# Minibinder variants against a Bacteroidales DUF4435 protein

The target is a DUF4435 domain-containing protein from Bacteroidales.

Target sequence: MRKKDKEFQLLVEGKNDLHVIWNLAERLNLNETFDVVEKNSYNQIIASLPTMLKSTNTLKRLGVIVDADENLKGHWDAIRNILIESGYYSSIPLDLPKEGLICKPDDDEQLIFGLWIMPDNNLNGMLEDFICYMIPEPENDALLAKTDKVLEEIESEKINNYKDAHHSKARIHTWLAWQDEPGTAMGTAITKHLLSTDGELCNNFVSWLKKMFDC

Starting binder sequence: MSELERQYLAVKDFMTSSQQEWMLRYYAFDEAGGKPVGDDSFDEEDKLFAPLLISRAARKKAAA

Modelled complex:
């Protein structure tokens, strides 16, 4: 076990996030300088933060990835307030930076904190929206066009069983179901090169990871 | 000792702490015949991850 991965930790909400990060690191040959730690939910991450921020002997860098869902501002405000109440960070922006947050503590005995709110630190949404932005040449993808047409039809007819908030989950998994091996997961789609890592959003996210974790 | 456990032990030092923990939980699930153990549950996508993590760790070991 490399001791450095216990010093740098990235908290994620679930197994899909974990798999995406692991596969992205594999595809881009990122150094695994950090450990990806699954929490079960946004609420579990929030509950853990005050205690984790007080770490002074092992944890040196703490990144967090959460979904914006339908309340990006509320999720950001909650995390921002935790950072303020810790007293360790005197310069916290009012708005979440589009390139992702990296907060350096006033005292280097405290950890560097980073935040990325899926998909892009700006829009409501979730991991699956981020993944949808990785579909290559979307204007020339006949299966994506078909996916979007079918989803529009079943949603307008109200015969779909999924919630409106889960549109992007339906979208990416339908598109994936029509690839060479049905049932391919989002993370595996990255390492199989069904998804492109060359887009601006993916580049910005990877840049944030590299700055946070020296990966 | 199962083949999965043998493969894991050969390369575990080239996995991160969470990857090791995940492999141990998955190994317990596999030993139980694919049934949940405690609160752990794994699906078909998770079954694809065990060999991926082992293969990746093996490549790191070979490069070391």
């Amino acid at each position: 076990m490399r001791k450095k991965d216990k010093e740098f930790q990235l908290l994620v909400e679930g197994k899909n996030d974990l798999h995406v990060i692991w596969n992205l690191a594999e595809r881009l040959n990122l150094n695994e300088t950090f450990d990806v730690v699954e929490k079960n939910s946004y609420n579990q991450i929030i509950a853990s933060l005050p205690t984790m921020l007080k770490s002074t002997n092992t944890l040196k860098r703490l990144g967090v990835i959460v979904d914006a869902d339908e309340n990006l501002k509320g999720h950001w405000d909650a995390i921002r307030n935790i950072l303020i109440e810790s007293g360790y960070y005197s310069s916290i922006p009012l708005d979440l930076p589009k390139e992702g947050l990296i907060c350096k503590p006033d005292d280097d005995e405290q950890l560097i904190f980073g935040l990325w709110i899926m998909p892009d630190n700006n829009l409501n949404g979730m991991l699956e929206d981020f993944i949808c932005y990785m579909i290559p040449e979307p204007e020339n993808d006949a299966l994506l066009a078909k996916t979007d047409k079918v989803l529009e039809e079943i949603e307008s007819e109200k015969i779909n069983n999924y919630k409106d908030a889960h549109h992007s989950k339906a979208r990416i998994h339908t598109w994936l179901a029509w690839q060479d091996e049905p049932g391919t997961a989002m993370g595996t789609a990255i390492t199989k090169h069904l998804l492109s890592t060359d887009g601006e959003l993916c580049n910005n996210f990877v840049s944030w990871l590299k700055k946070m974790f020296d990966c | 000792m199962s083949e999965l456990e043998r493969q894991y032990l050969a390369v575990k030092d080239f996995m991160t702490s969470s990857q090791q923990e995940w492999m141990l939980r998955y190994y317990a699930f596999d030993e139980a015949g694919g049934k949940p153990v405690g609160d752990d549950s794994f699906d078909e996508e998770d079954k694809l991850f065990a060999p991926l993590l082992i293969s990746r760790a093996a490549r790191k070991k070979a490069a070391a």

All structures and effects on binding are computed rather than measured, so they may be mistaken.

## 1. Lys60 to Arg

Changing binder Lys60 to Arg leaves predicted affinity about level with the starting design, which serves as the reference. From helix 3, either side chain forms a salt bridge with target Glu32. Arg also packs against that glutamate, while binder Thr16 stops doing so. Both positive residues appear to serve, and Lys60 stays.

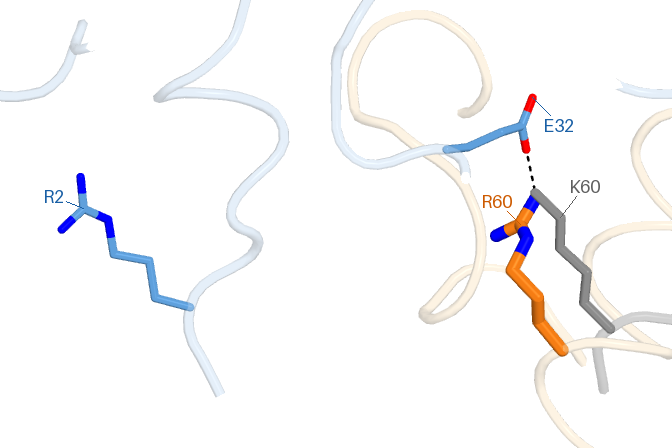
Lys60 to Arg beside target Arg2 and Glu32, with the old side chain in gray, the new one in orange and target residues in blue. These views use one predicted model apiece and draw its polar contacts as dashes; only those that persist from model to model count as bonds in the text.

## 2. Ser17 to Arg

Predicted affinity is lower when Ser17, in binder helix 2, becomes Arg. The serine hydrogen bonds to target Asp5 through both its backbone and its side chain. The variant cannot be placed reliably on the target, so its contacts are unknown. Arg could pair with an aspartate in principle, but is probably too long to preserve this close arrangement.

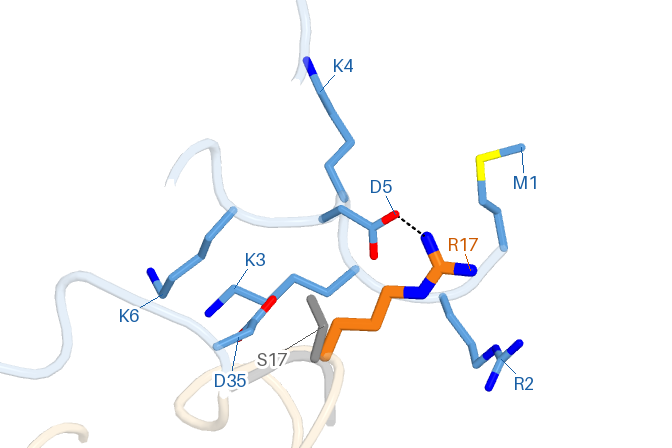
Ser17 to Arg, with target residues Met1 through Lys6 and Asp35.

## 3. Ser18 to Ile

The neighboring substitution, Ser18 to Ile, also lowers predicted affinity. Binder Ser18 makes backbone and side-chain hydrogen bonds to target Asp35 and also bonds to the backbone of target Val36, in a strand. No dependable binding pose emerges with Ile. Losing the hydroxyl and adding a branched, nonpolar group at this polar site is a plausible cause.

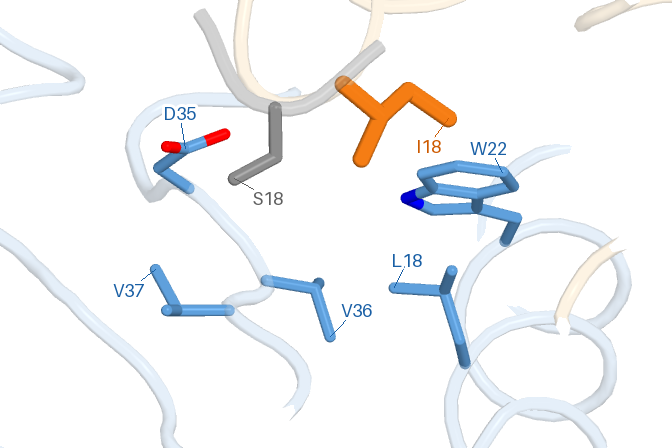
Ser18 to Ile, overlaid on the reference pose, with target Leu18, Trp22, Asp35, Val36 and Val37.

## 4. Leu52 to Lys

With Leu52 to Lys in binder helix 3, predicted affinity is essentially unchanged. Leu only grazes target Asn23, whereas Lys hydrogen bonds to target Asn23 and Thr191. These bonds may merely repay the cost of drawing a flexible, charged side chain away from water. The starting design remains the reference.

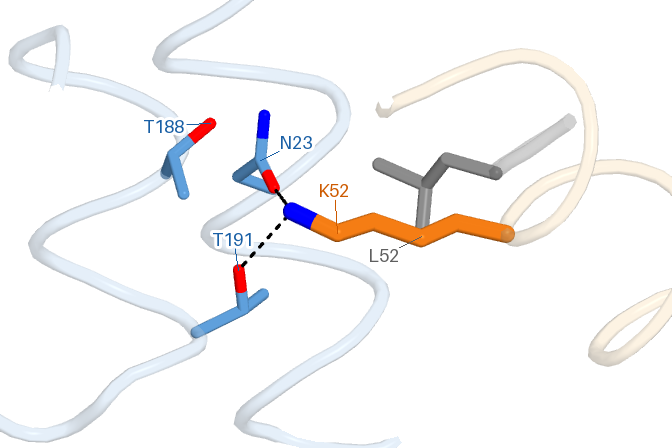
Leu52 to Lys near target Asn23, Thr188 and Thr191.

## 5. Leu52 to Met

At the same position, Leu52 to Met gives higher predicted affinity. Where Leu had little contact, Met lies against target Trp22 and Glu26, probably because its unbranched chain can extend along the target helix. Packing against target Glu32 also passes from binder Thr16 to Lys60. This variant becomes the reference.

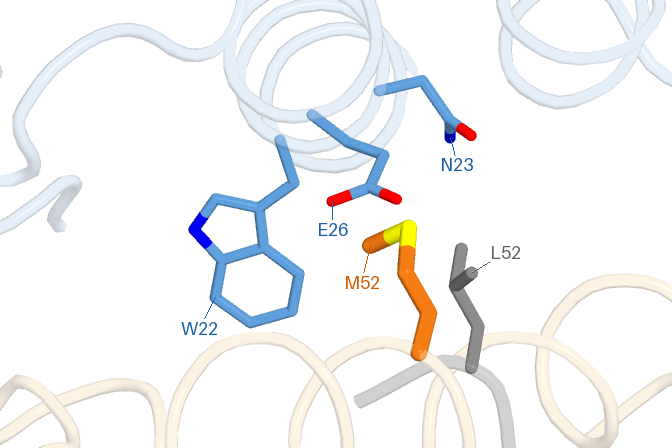
Leu52 to Met alongside target Trp22, Asn23 and Glu26.

## 6. Pro51 to Ala

Pro51 to Ala, in binder helix 3, raises predicted affinity. Neither residue keeps a consistent contact with the target, so the effect is presumably indirect: proline tends to disrupt a helix, while alanine favors one.

Elsewhere, the backbone of binder Ser41 now hydrogen bonds to target Lys15, binder Asp46 packs against that lysine, and binder Phe49 reaches target Leu18. The salt bridge from binder Asp43 to target Lys15 is lost, along with the packing of binder Trp22 on target Trp22 and of binder Lys60 on target Glu32. The reference now carries Ala51 and Met52.

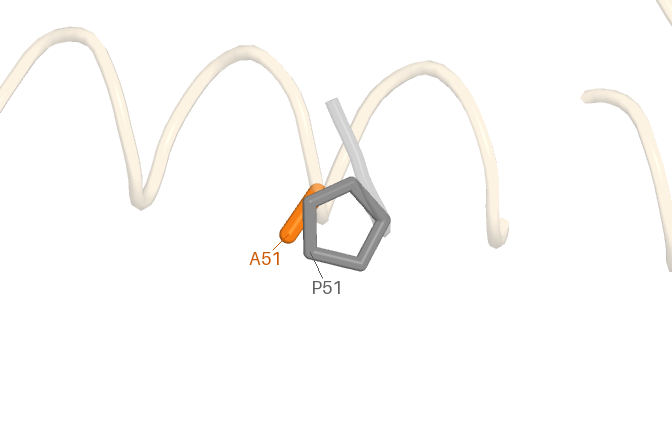
Pro51 to Ala, with no target residue near enough to show.

## 7. Arg59 to Gln

Replacing Arg59 with Gln in binder helix 3 results in lower predicted affinity. Arg forms a salt bridge with target Glu26, which the shorter, neutral Gln hardly reaches. The missing charge pair is the likeliest explanation, although the bond from binder Ser41 to target Lys15 also disappears. Arg59 is retained.

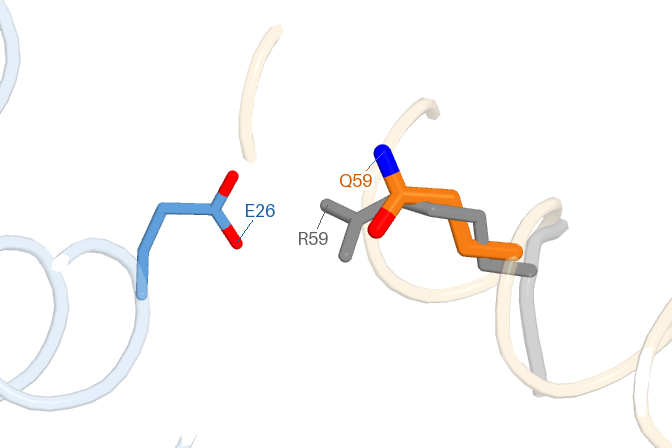
Arg59 to Gln next to target Glu26.

## 8. Ser18 to Arg

Predicted affinity is much lower for Ser18 to Arg. The arginine forms a salt bridge with target Asp5 and rests against target Asp35 and Val37, but gives up serine's hydrogen bonds to Asp35. Target Asp5 also loses its packing with binder Thr16 and its bond to the backbone of binder Ser17. Together with the Ile variant, this suggests that position 18 needs a small hydrogen-bonding residue, and that an added charge pair cannot replace it.

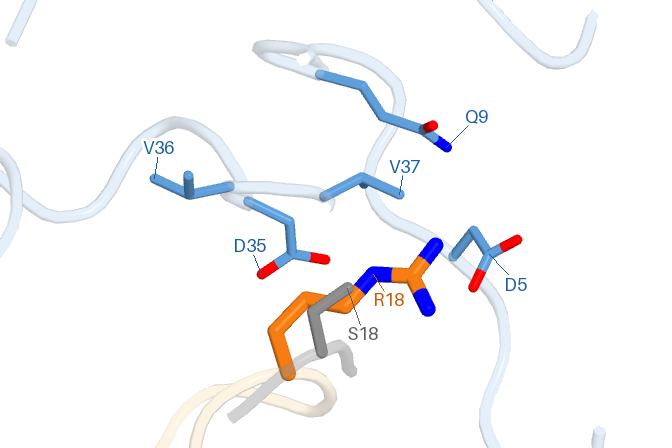
Ser18 to Arg among target Asp5, Gln9, Asp35, Val36 and Val37.

## 9. Gln20 to Asp

The variant with Gln20 to Asp in binder helix 2 has far lower predicted affinity. Gln has no lasting target contact, while Asp packs against target Lys3. Nearby contacts rearrange: binder Thr16 trades target Asp5 and Asp35 for Lys6 and Glu32, and binder Ser17 loses its backbone bond to target Asp5. The new negative charge may draw the target's basic N-terminal segment into a less favorable position. Gln20 stays.

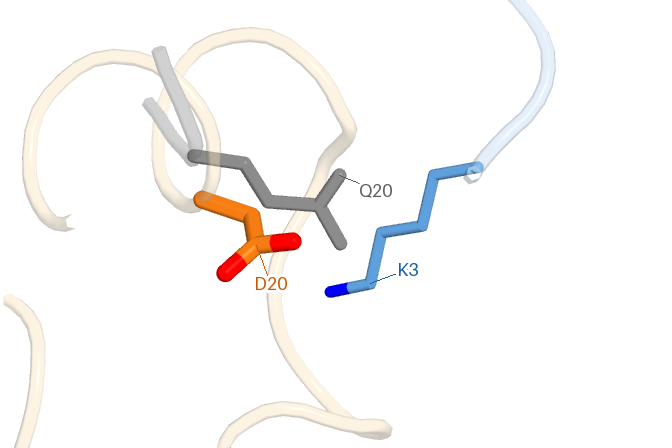
Gln20 to Asp beside target Lys3.

## 10. Gln19 to Ile

Gln19 to Ile, also in helix 2, lowers predicted affinity sharply. Both side chains pack against target Trp22, but only Gln can hydrogen bond to target Glu32. Binder Arg56 also stops packing against target Glu26, and binder Ser41 loses its bond to target Lys15. Nonpolar contact alone seems insufficient here, and the reference keeps Gln19.

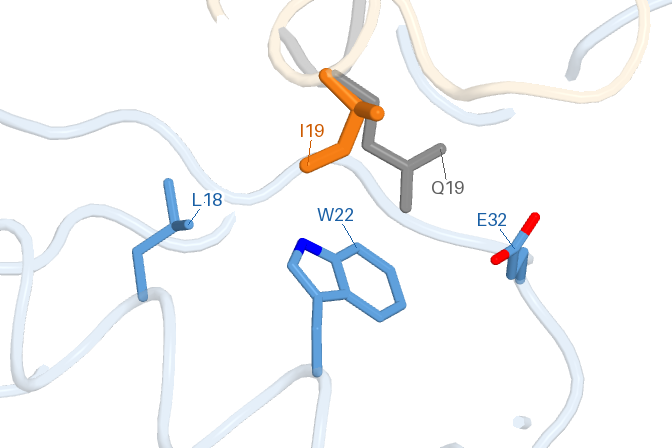
Gln19 to Ile with target Leu18, Trp22 and Glu32.

## 11. Met52 to Leu

Returning binder Met52 to Leu makes little difference to predicted affinity. With Ala51 present, Leu packs against target Trp22, Asn23 and Glu26, just as Met does. Next to Pro51 it scarcely reached the target, so the earlier advantage of Met appears to depend on the neighboring residue, perhaps through the shape of the helix. Met52 remains in the reference.

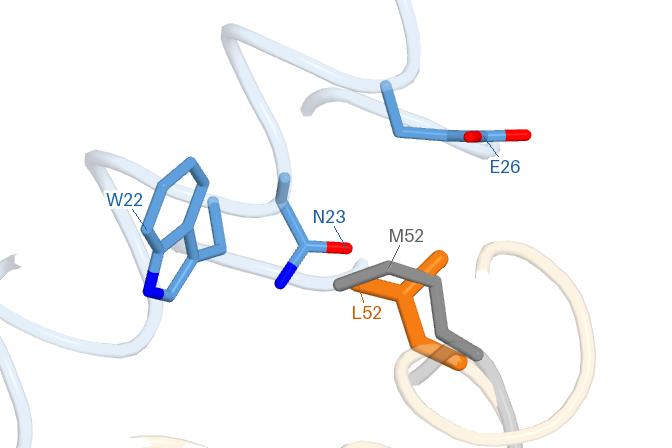
Met52 to Leu alongside target Trp22, Asn23 and Glu26.

## 12. Phe14 to Ser

Predicted affinity holds roughly steady when Phe14, in a binder loop, becomes Ser. Phe only brushes target Lys3 and Glu32, and Ser keeps a marginal contact with Glu32. The aromatic ring apparently adds little to the interface. The substitution is not carried forward.

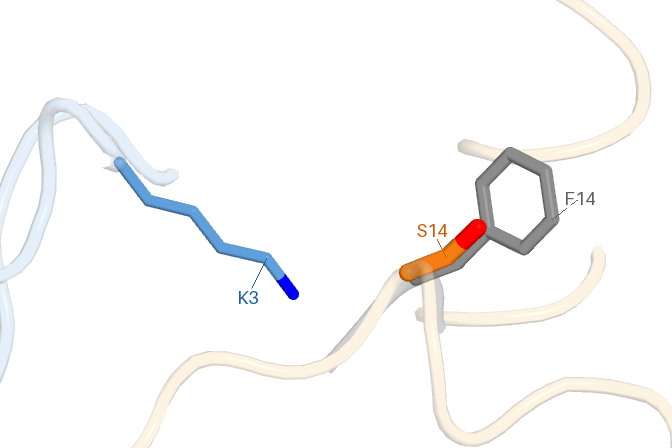
Phe14 to Ser near target Lys3.

## 13. Asp46 to Tyr

Changing Asp46 to Tyr in binder helix 3 yields lower predicted affinity. Asp packs against target Lys15, forms a salt bridge with it and hydrogen bonds to target His19, whereas Tyr merely skims Lys15. Binder Arg25 also ends up close to that lysine, bringing like charges together. A compact acid seems better suited to this patch, and Asp46 stays.

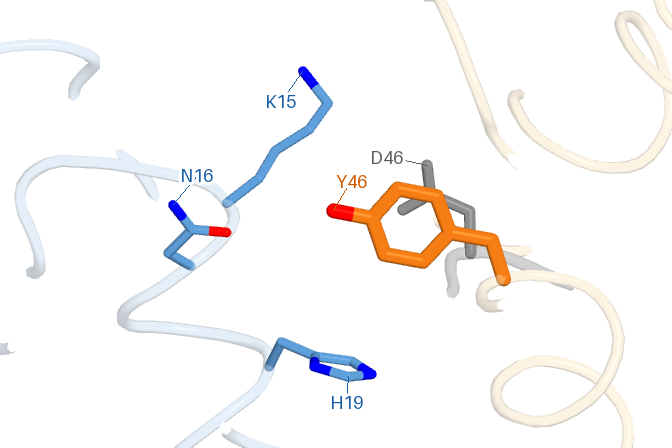
Asp46 to Tyr with target Lys15, Asn16 and His19.

## 14. Phe49 to Leu

With Phe49 to Leu in binder helix 3, predicted affinity is much higher. Phe packs against target Leu18, His19 and Trp22, and Leu keeps only the His19 and Trp22 contacts, so its own packing does not explain the gain.

Nearby, binder Glu45 gains packing against target Thr184 and a hydrogen bond to the backbone of target Ala185. Binder Trp22 meets target Trp22 again, although binder Asp46 no longer packs against target Lys15. The smaller side chain may let the surrounding surfaces fit together more closely. Leu49 joins Ala51 and Met52 in the reference.

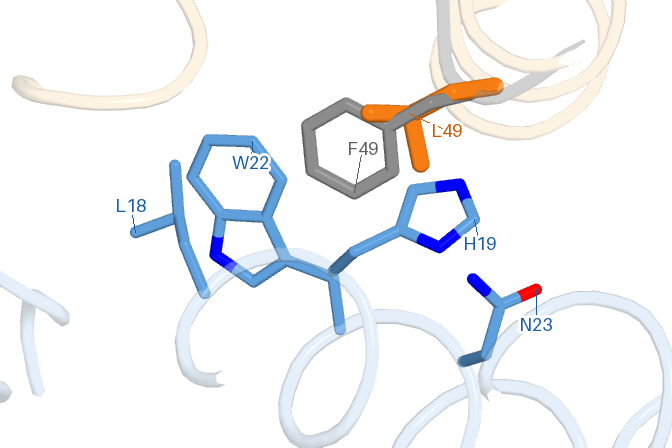
Phe49 to Leu among target Leu18, His19, Trp22 and Asn23.

## 15. Lys12 to Arg

Lys12 to Arg, in a binder loop, leaves predicted affinity about the same. Neither residue is in sustained contact with the target, and the positive charge is preserved, which fits the neutral result. Lys12 is kept.

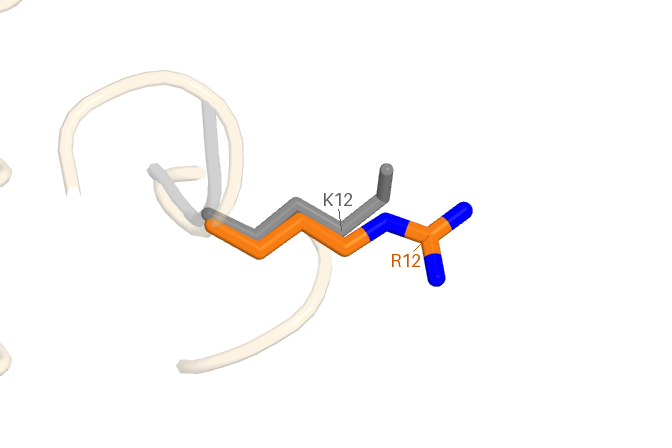
Lys12 to Arg, with no target residue close enough to appear.

## The final design and what the target favors

The best design overall is variant 14, which combines Phe49 to Leu, Pro51 to Ala and Leu52 to Met. Its predicted affinity is far higher than that of the starting design, and its interface is modelled with confidence.

Final binder sequence: MSELERQYLAVKDFMTSSQQEWMLRYYAFDEAGGKPVGDDSFDEEDKLLAAMLISRAARKKAAA

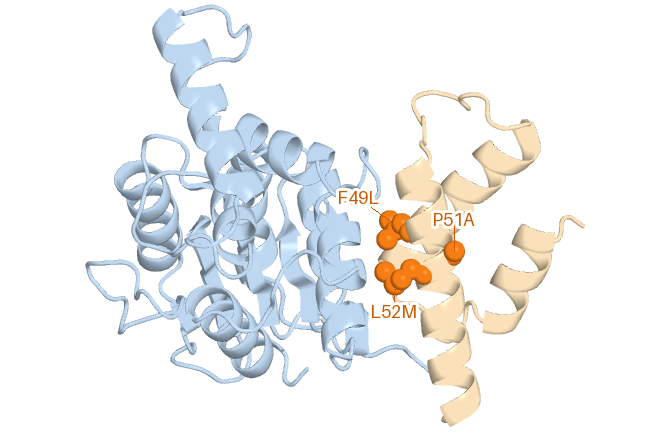
The whole final complex, with the target in pale blue, the binder in pale orange and side chains that differ from the start as orange spheres.

Around binder helix 2, the predictions favor closely fitted polar residues. Binder Thr16, Ser17 and Ser18 supply hydrogen bonds to the patch formed by target Asp5, Asp35 and the Val36 backbone, while binder Gln19 both lies against target Trp22 and bonds to target Glu32. Around target Trp22, they favor aliphatic side chains from binder helix 3: Leu over Phe at 49, and Met or Leu at 52 once Ala occupies 51. Binder Trp22 and Leu53 also cover this ring but are untested.

Complementary charges flank that packing. Binder Asp46 pairs with target Lys15, binder Arg59 with target Glu26, and Lys or Arg at binder position 60 with target Glu32. Binder Arg56 bridges both glutamates and binder Glu45 bonds to target Ala185 and Thr188, though neither is varied here.

The predictions argue against bulky residues at binder positions 17 and 18, a nonpolar replacement at 19, Asp at 20, Pro at 51, and loss of charge at 46 or 59. Loop positions 12 and 14 tolerate the substitutions tried, but positions 20 and 51 show that a residue with no steady target contact can still matter to predicted affinity.